User: The target is an ArsR/SmtB family metalloregulator, a transcription factor from Lactobacillaceae: MKSVPFEVPKNQELDRVVTFFKAFGDRTRYLIVTILAHGPLTVNELADRLGTSQPAMSHQLMILRQAGIVAGKRDGRYIYYQLTDDHVLTILRQVQAHTTQG

The starting design is a 76-residue minibinder: SEEEEAELKDAVWNLYNLAMEKAMDENGGFSGDELSEENKAMIIAALEEAVEEVAEEYSPEFIRKAVKLIKKYLSQ

Folding the sequences together gives this model.
Amino acid sequence: MKSVPFEVPKNQELDRVVTFFKAFGDRTRYLIVTILAHGPLTVNELADRLGTSQPAMSHQLMILRQAGIVAGKRDGRYIYYQLTDDHVLTILRQVQAHTTQG
Amino acid sequence: SEEEEAELKDAVWNLYNLAMEKAMDENGGFSGDELSEENKAMIIAALEEAVEEVAEEYSPEFIRKAVKLIKKYLSQ
Repeated sequence: MKSVPFEVPKNQELDRVVTFFKAFGDRTRYLIVTILAHGPLTVNELADRLGTSQPAMSHQLMILRQAGIVAGKRDGRYIYYQLTDDHVLTILRQVQAHTTQG
Repeated sequence: SEEEEAELKDAVWNLYNLAMEKAMDENGGFSGDELSEENKAMIIAALEEAVEEVAEEYSPEFIRKAVKLIKKYLSQ
């Protein structure tokens, strides 16, 4: 009696799940997630690492925040972004394992 | 000077980032990959609160310039 089948999600839950995958399934946003897996960073630090402008990075981070993938916390004059929890990291690891075939 | 330009750039994009965070909190999020005119207006409206929160972190001159530059950026 080990497994319980996946439940069919209700509309509100389905919307959240779809938003998550749409945000995660973008080239730039995926890279942001992989970088943040190593610890919190500011918009400026992320923009420098990816070679993009700070406002463009802010927009990407807002999409990730809307999807529940990242969270920002203000510390003084800066906002530091990090992955919201270990579930995001686990998903990242599973995706990498699947796409690299081992 | 180079230091003043760096401080202004810091003020502009940190303030912009804070304003976006506040606008999202007030709106319950933004939809889509691009900012609508309504989203831009909400970010501009949130600038006043954002300014108050960082008023001790930057000079009034840098804040005034940053707000002007942010509004110019959003007029795109």

Where do they meet?

Reply: The binder's first helix lies across the target's helical stretch from Gln54 to Gln66 and its strands and loop from Arg74 to Tyr81. The binder's loops and other helices line the edges. Every structure and binding effect described here is computed, not measured.

User: Does the Y73M candidate outperform the starting design at binding?

Reply: No, it is predicted to underperform badly. Binder Tyr73, in the third helix, rests against target Pro55 and His59, whereas methionine finds no steady partner. Binder Tyr16 also loses hold of that histidine, so the ring probably braces this edge. The starting design remains the running best.

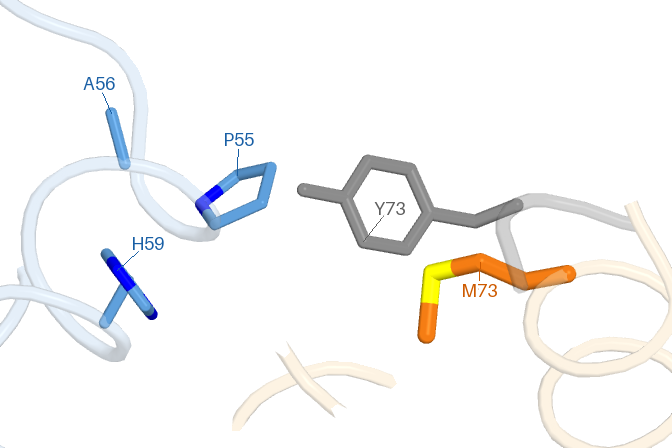
Y73M near target Pro55, Ala56 and His59, with the old side chain gray, the new one orange and target residues blue. The close-ups each come from a single predicted structure, whose polar contacts are dashed; some don't hold up in repeat predictions, and the text doesn't count them.

User: Does combining F30N, Y58W and Y73M gain or lose affinity?

Reply: It loses a great deal of predicted affinity. Beforehand, binder loop residues Phe30 and Tyr58 meet target Gln66 and Arg77, respectively. The candidate cannot be placed reliably, so its contacts are unknown. Y73M is already costly alone, and the other substitutions cannot be judged separately.

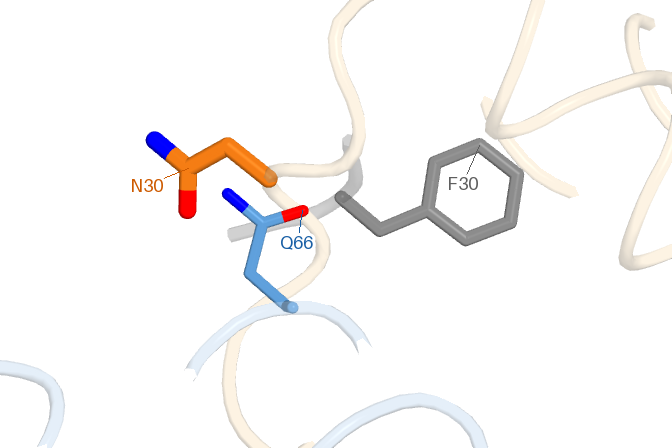
F30N near target Gln66, with the candidate laid onto the earlier design's pose.

User: What would you expect from Y16F with N17S?

Reply: Expect weaker binding, likely. In the first helix, binder Tyr16 hydrogen-bonds to target His59, and binder Asn17 to target Ser58 and Tyr81. Phenylalanine lacks the hydroxyl and serine is shorter. Both still touch the target, but those bonds vanish, which may explain the loss.

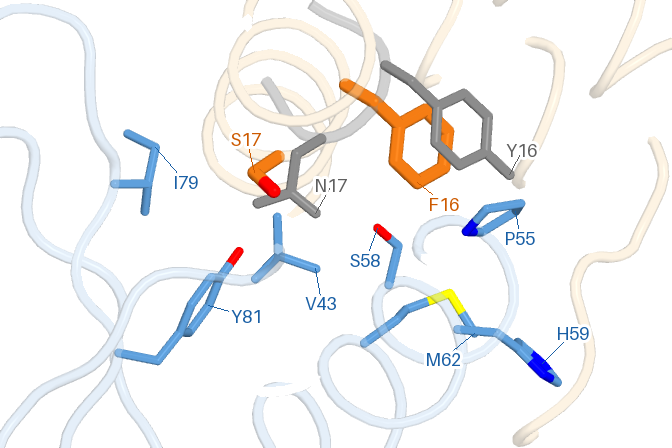
N17S and Y16F among target Val43, Pro55, Ser58, His59 and Tyr81.

User: How does D33T change affinity?

Reply: It raises predicted affinity, and this candidate becomes the running best. Binder Asp33, in a loop, forms a salt bridge with target Arg29 and touches target Ile63, while threonine has no lasting contact. The contacts do not explain the improvement.

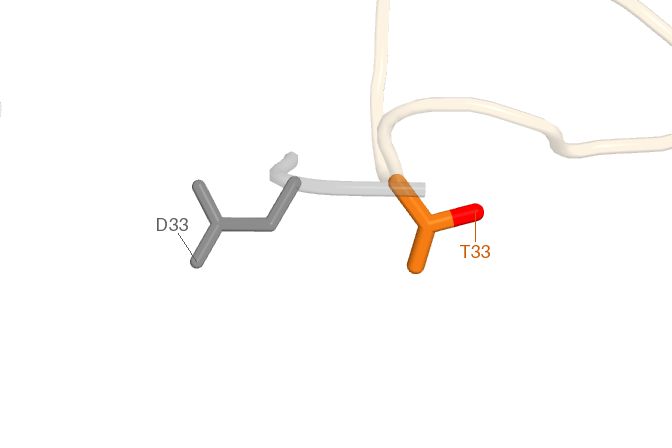
D33T, with the old binder laid onto the new pose and no target residue close enough to draw.

User: Is binding diminished with Y16E, M20E and E21F?

Reply: Yes, sharply, in the prediction. All lie in the first helix. Binder Glu16 only grazes target Ser58, and binder Glu20 hydrogen-bonds to that serine but leaves target Met62. Binder Phe21 cannot keep glutamate's salt bridge to target Arg65 or hydrogen bond to target Tyr81. Charged and nonpolar groups seem mismatched to the surface, though no substitution is isolated.

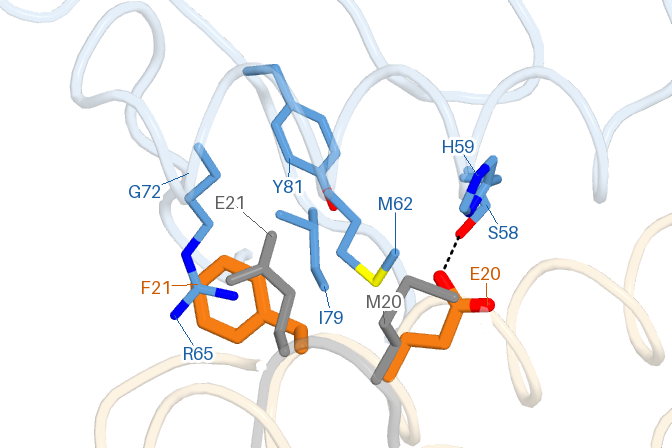
E21F and M20E beside target Ser58, Met62, Arg65, Ile79 and Tyr81.

User: Does M24L with V51A outperform the running best?

Reply: No, they are predicted to bind about alike, and neither substitution is kept. In the first helix, binder Leu24 covers target Met62, Arg65 and Gln66 as methionine does, plausibly because their size and greasiness are similar. Binder position 51, in the second helix, has no steady target contact either way.

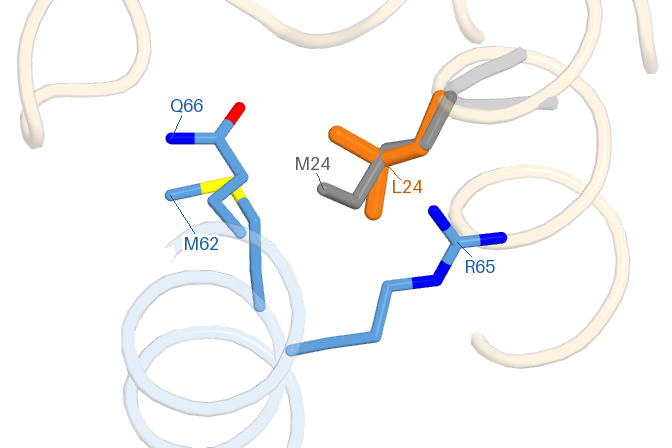
M24L against target Met62, Arg65 and Gln66.

User: Explain whether L18M, M20F and E53Y together gain or lose affinity.

Reply: They lose heavily in modelled affinity. Binder position 18, in the first helix, shifts from target Arg74 to Arg77 while keeping Ile79. Binder Phe20 retains target Met62 but not Ser58. In the second helix, binder Tyr53 leans on target Arg74 without glutamate's salt bridge. The added bulk may unseat the first helix, since binder Asp10 also leaves target Tyr78.

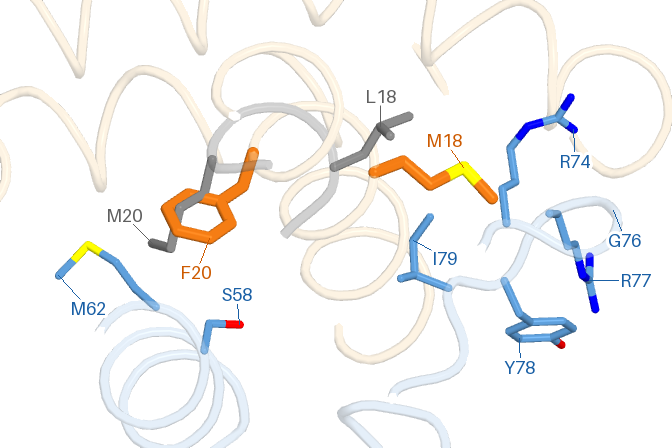
L18M and M20F near target Ser58, Met62, Arg74, Arg77 and Ile79.

User: What should I expect from E21W, L35I and E57M?

Reply: Expect binding to weaken. Binder Trp21 spreads over target Arg65, Gly72, Ile79 and Tyr81 but gives up the salt bridge and the bond to the tyrosine. Binder Met57, in the second helix, loses a backbone hydrogen bond with target Arg77. Binder loop residue Ile35 gains packing against target His59 and Met62, apparently too little to compensate.

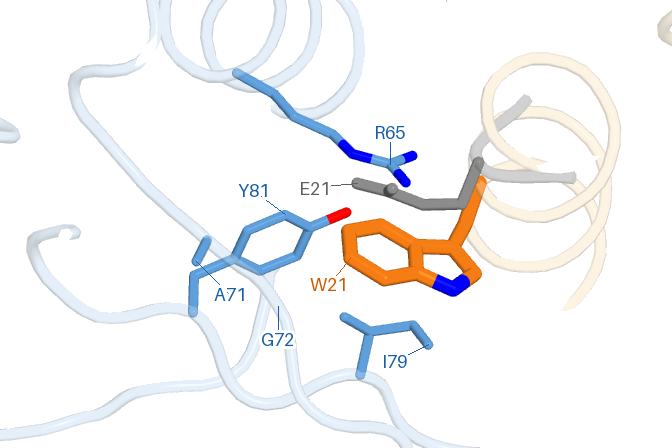
E21W beside target Arg65, Gly72, Ile79 and Tyr81.

User: How does M24L with F62L change affinity?

Reply: It is predicted to lower it. Here binder Leu24 keeps target Arg65 and Gln66 but loses Met62. Binder position 62, in the third helix, has no steady target contact before or after. Since M24L is tolerated alongside V51A, F62L may disturb the binder's own packing.

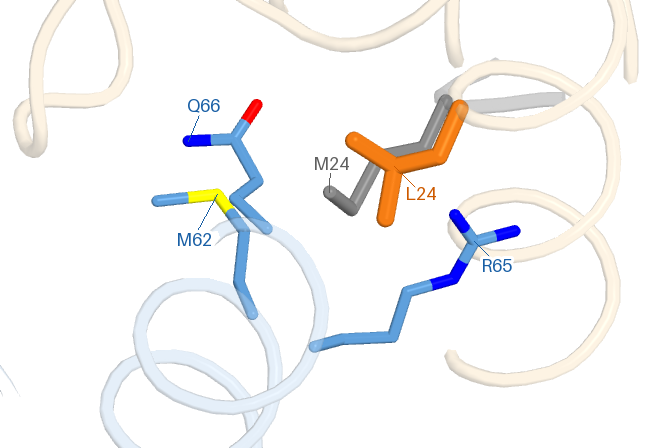
M24L with target Met62, Arg65 and Gln66.

User: Is binding diminished by F30V and Y58D?

Reply: Yes, computed binding is diminished. Binder Val30 preserves the contacts with target Met62 and Gln66. Binder Asp58 replaces ring packing against target Arg77 with a salt bridge, while binder Glu7 and Asp10 lose theirs to that arginine. Another acid may simply compete for the same partner.

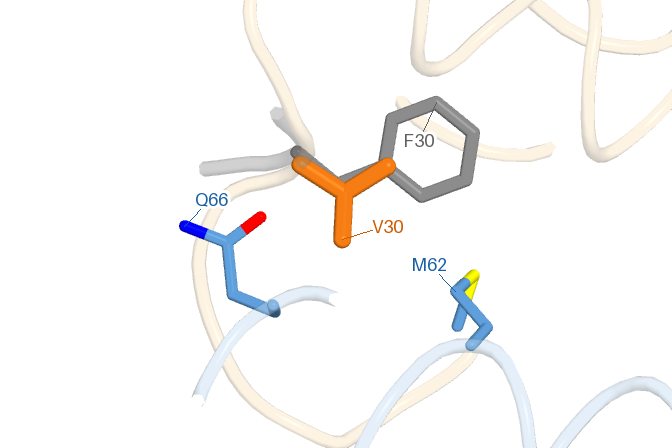
F30V next to target Met62 and Gln66.

User: Does E53L alone outperform the running best?

Reply: No, its predicted binding is weaker. Binder Glu53 holds target Arg74 through a salt bridge and a backbone hydrogen bond, whereas leucine only brushes it. In this setting, little seems to replace the lost polar contacts.

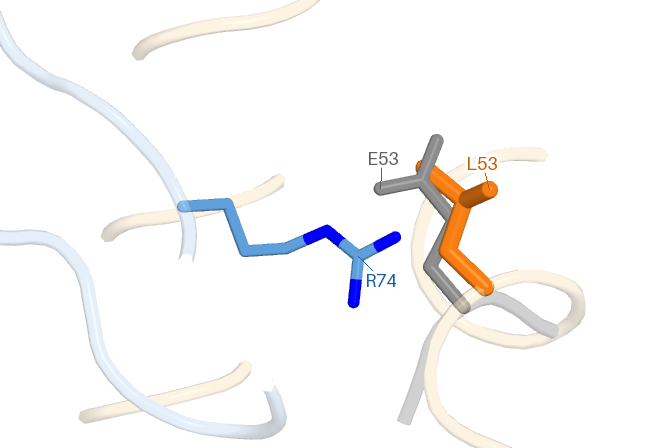
E53L beside target Arg74.

User: Does M42K with E57Y gain or lose affinity?

Reply: It gains predicted affinity, and both join D33T in the running best. Binder Tyr57 lies against target Gly76 and Arg77 without glutamate's backbone hydrogen bond, while binder Asn14 gains a bond to that arginine's backbone. Aromatic rings often sit well against arginine. Binder position 42, in the second helix, stays off the interface, but its contribution cannot be excluded.

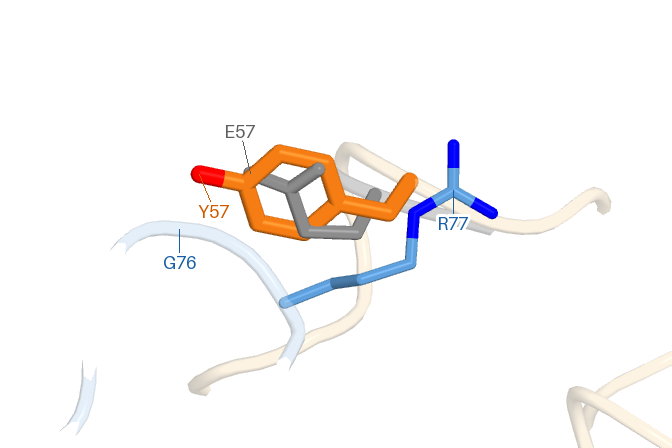
E57Y against target Gly76 and Arg77.

User: What would you expect if M24L, G32D and E53L were applied?

Reply: Expect stronger binding, probably, and all are carried forward. Binder loop residue Asp32 trades glycine's backbone bond with target Gln66 for a salt bridge to target Arg29, despite the like charge of target Asp26 nearby. Binder Leu24 keeps methionine's partners, and binder Leu53 now settles against target Arg74. Binder Phe30 and Ser31 also engage target His59. Since E53L alone is unfavorable on the earlier design, a reseated loop may drive the gain, but that is not isolated.

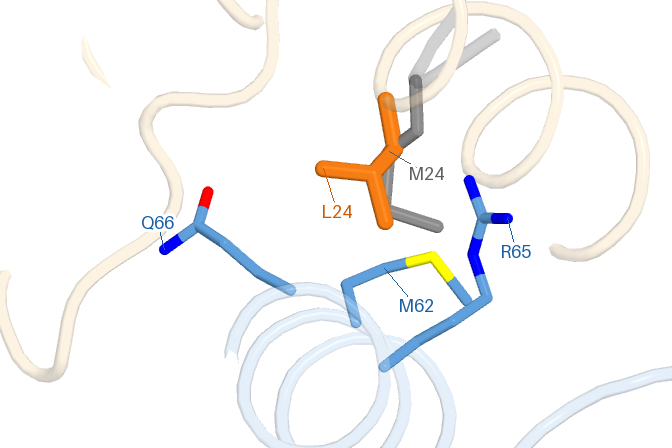
M24L alongside target Met62, Arg65 and Gln66.

User: How does W13R change affinity?

Reply: It lowers predicted affinity steeply. Binder Trp13, in the first helix, covers target Gln54 and Pro55. Arginine reaches target Asp48 for a salt bridge but abandons the proline, and binder Asp10 loses target Tyr78. The broad ring appears to be worth more than the new charge pair.

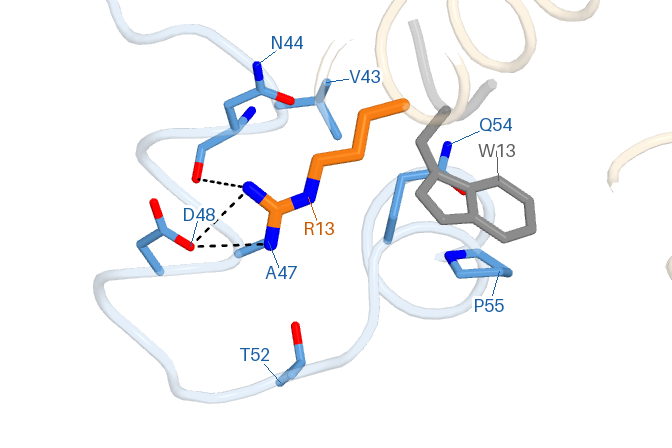
W13R among target Asn44, Asp48, Gln54 and Pro55.

User: Is binding diminished in the L18G, E21L and D25Q candidate?

Reply: Yes, it is predicted to be greatly diminished. Binder Glu21 and Asp25, a helical turn apart, both form salt bridges with target Arg65, which their neutral replacements cannot. Binder Gly18, lacking a side chain, scarcely reaches target Ile79. Lost charge pairing and lost packing probably both matter.

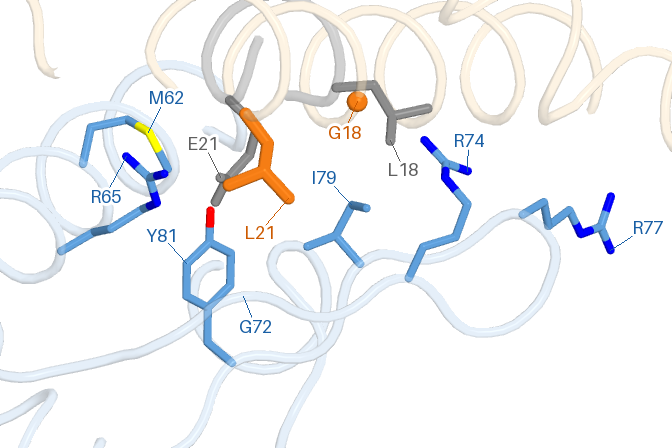
E21L and L18G near target Met62, Arg65, Arg74, Ile79 and Tyr81.

User: Does the L18I, M20L and D32G candidate outperform the running best?

Reply: No, it underperforms in modelled binding. Binder Ile18 adds contact with target Arg74, but binder Leu20 loses target Ser58 and His59, keeping only Met62. Binder Gly32 exchanges the bridge to target Arg29 for its earlier backbone bond to target Gln66. Either loss could contribute.

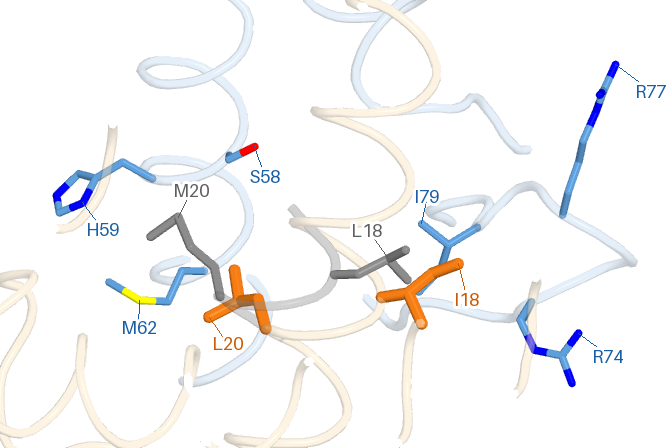
L18I and M20L with target Ser58, His59, Met62, Arg74 and Ile79.

User: Explain whether E7R with N17Y gains or loses affinity.

Reply: It loses predicted affinity by a wide margin. In the first helix, binder Arg7 puts positive charge beside target Arg77, glutamate's salt-bridge partner. Binder Tyr17 touches target Leu61, Met62, Arg65 and Tyr81 but lacks asparagine's hydrogen bonds. Repulsion and excess bulk are both plausible causes.

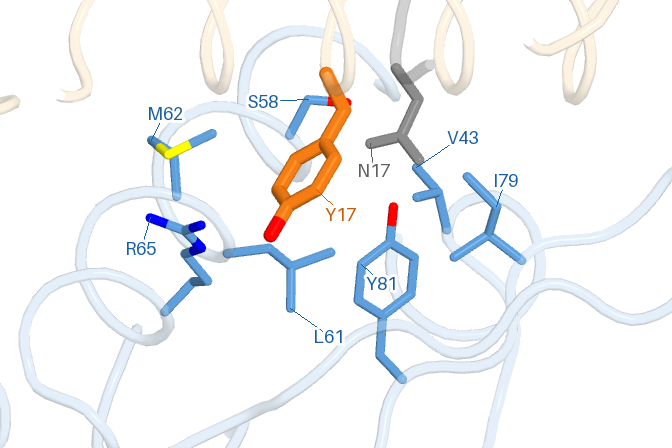
N17Y among target Ser58, Leu61, Met62, Arg65 and Tyr81.

User: What would you expect from F30L?

Reply: Expect much weaker binding. Binder Leu30 keeps the backbone hydrogen bond with target Gln66 but loses the ring's contact with target His59 and Met62. Binder Ser31 also loses its bond to that histidine, suggesting that phenylalanine holds this loop in place.

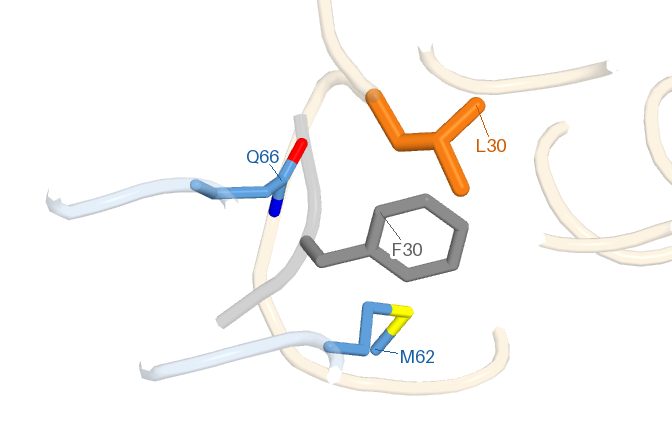
F30L near target Met62 and Gln66, with the old binder laid onto the new pose.

User: How do M20L, L53E and Y57E change affinity?

Reply: They are predicted to lower it. The restored binder glutamates form salt bridges with target Arg74 and Arg77. However, binder Leu20 and Phe30 lose target His59, and binder Asn14 loses its bond to the target backbone. The bridges apparently do not repay those losses.

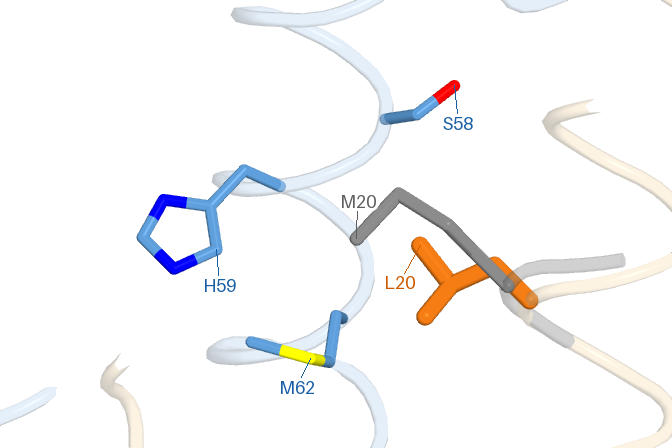
M20L beside target Ser58, His59 and Met62.

User: Which design is best overall?

Reply: The one carrying M24L, G32D, D33T, M42K, E53L and E57Y. It is predicted to bind far better than the start, with a confidently modelled interface.

Its sequence is: SEEEEAELKDAVWNLYNLAMEKALDENGGFSDTELSEENKAKIIAALEEAVELVAEYYSPEFIRKAVKLIKKYLSQ

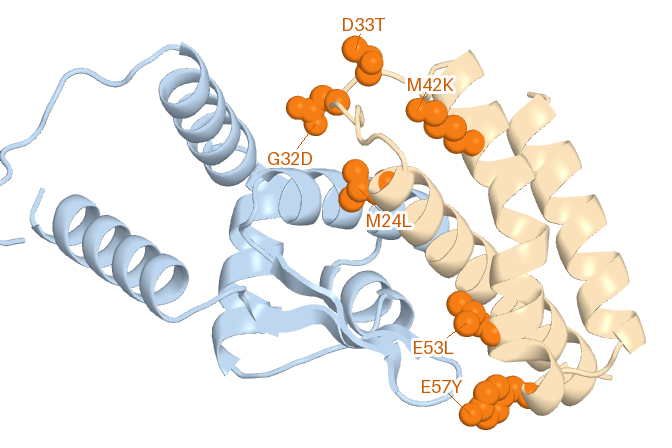
The whole final complex, with the target pale blue, the binder pale orange and side chains that differ from the start as orange spheres.

User: What does this target want from a binder?

Reply: The predictions favor a first helix that carries the interface with mixed chemistry. Acids at binder positions 7 and 10 meet target Arg77, and those at 21 and 25 meet target Arg65. A compact amide at binder position 17 bonds to target Ser58 and Tyr81. Nonpolar binder Leu18 covers target Ile79, while binder Met20 and leucine or methionine at 24 cover target Met62. Much of this evidence comes from combined substitutions.

Single substitutions most clearly support the binder's aromatic rings: Trp13 and Tyr73 against target Pro55, and Phe30 against target His59 and Met62. At the edges, the predictions favor binder Thr33 and, in combination with other changes, Asp32 and Tyr57. Binder Leu53 appears to depend on its context.

They disfavor replacing those rings, removing the first helix's interface acids, or putting bulky aromatics at binder positions 17, 20 and 21. A new salt bridge does not ensure better predicted binding, especially when it costs existing packing.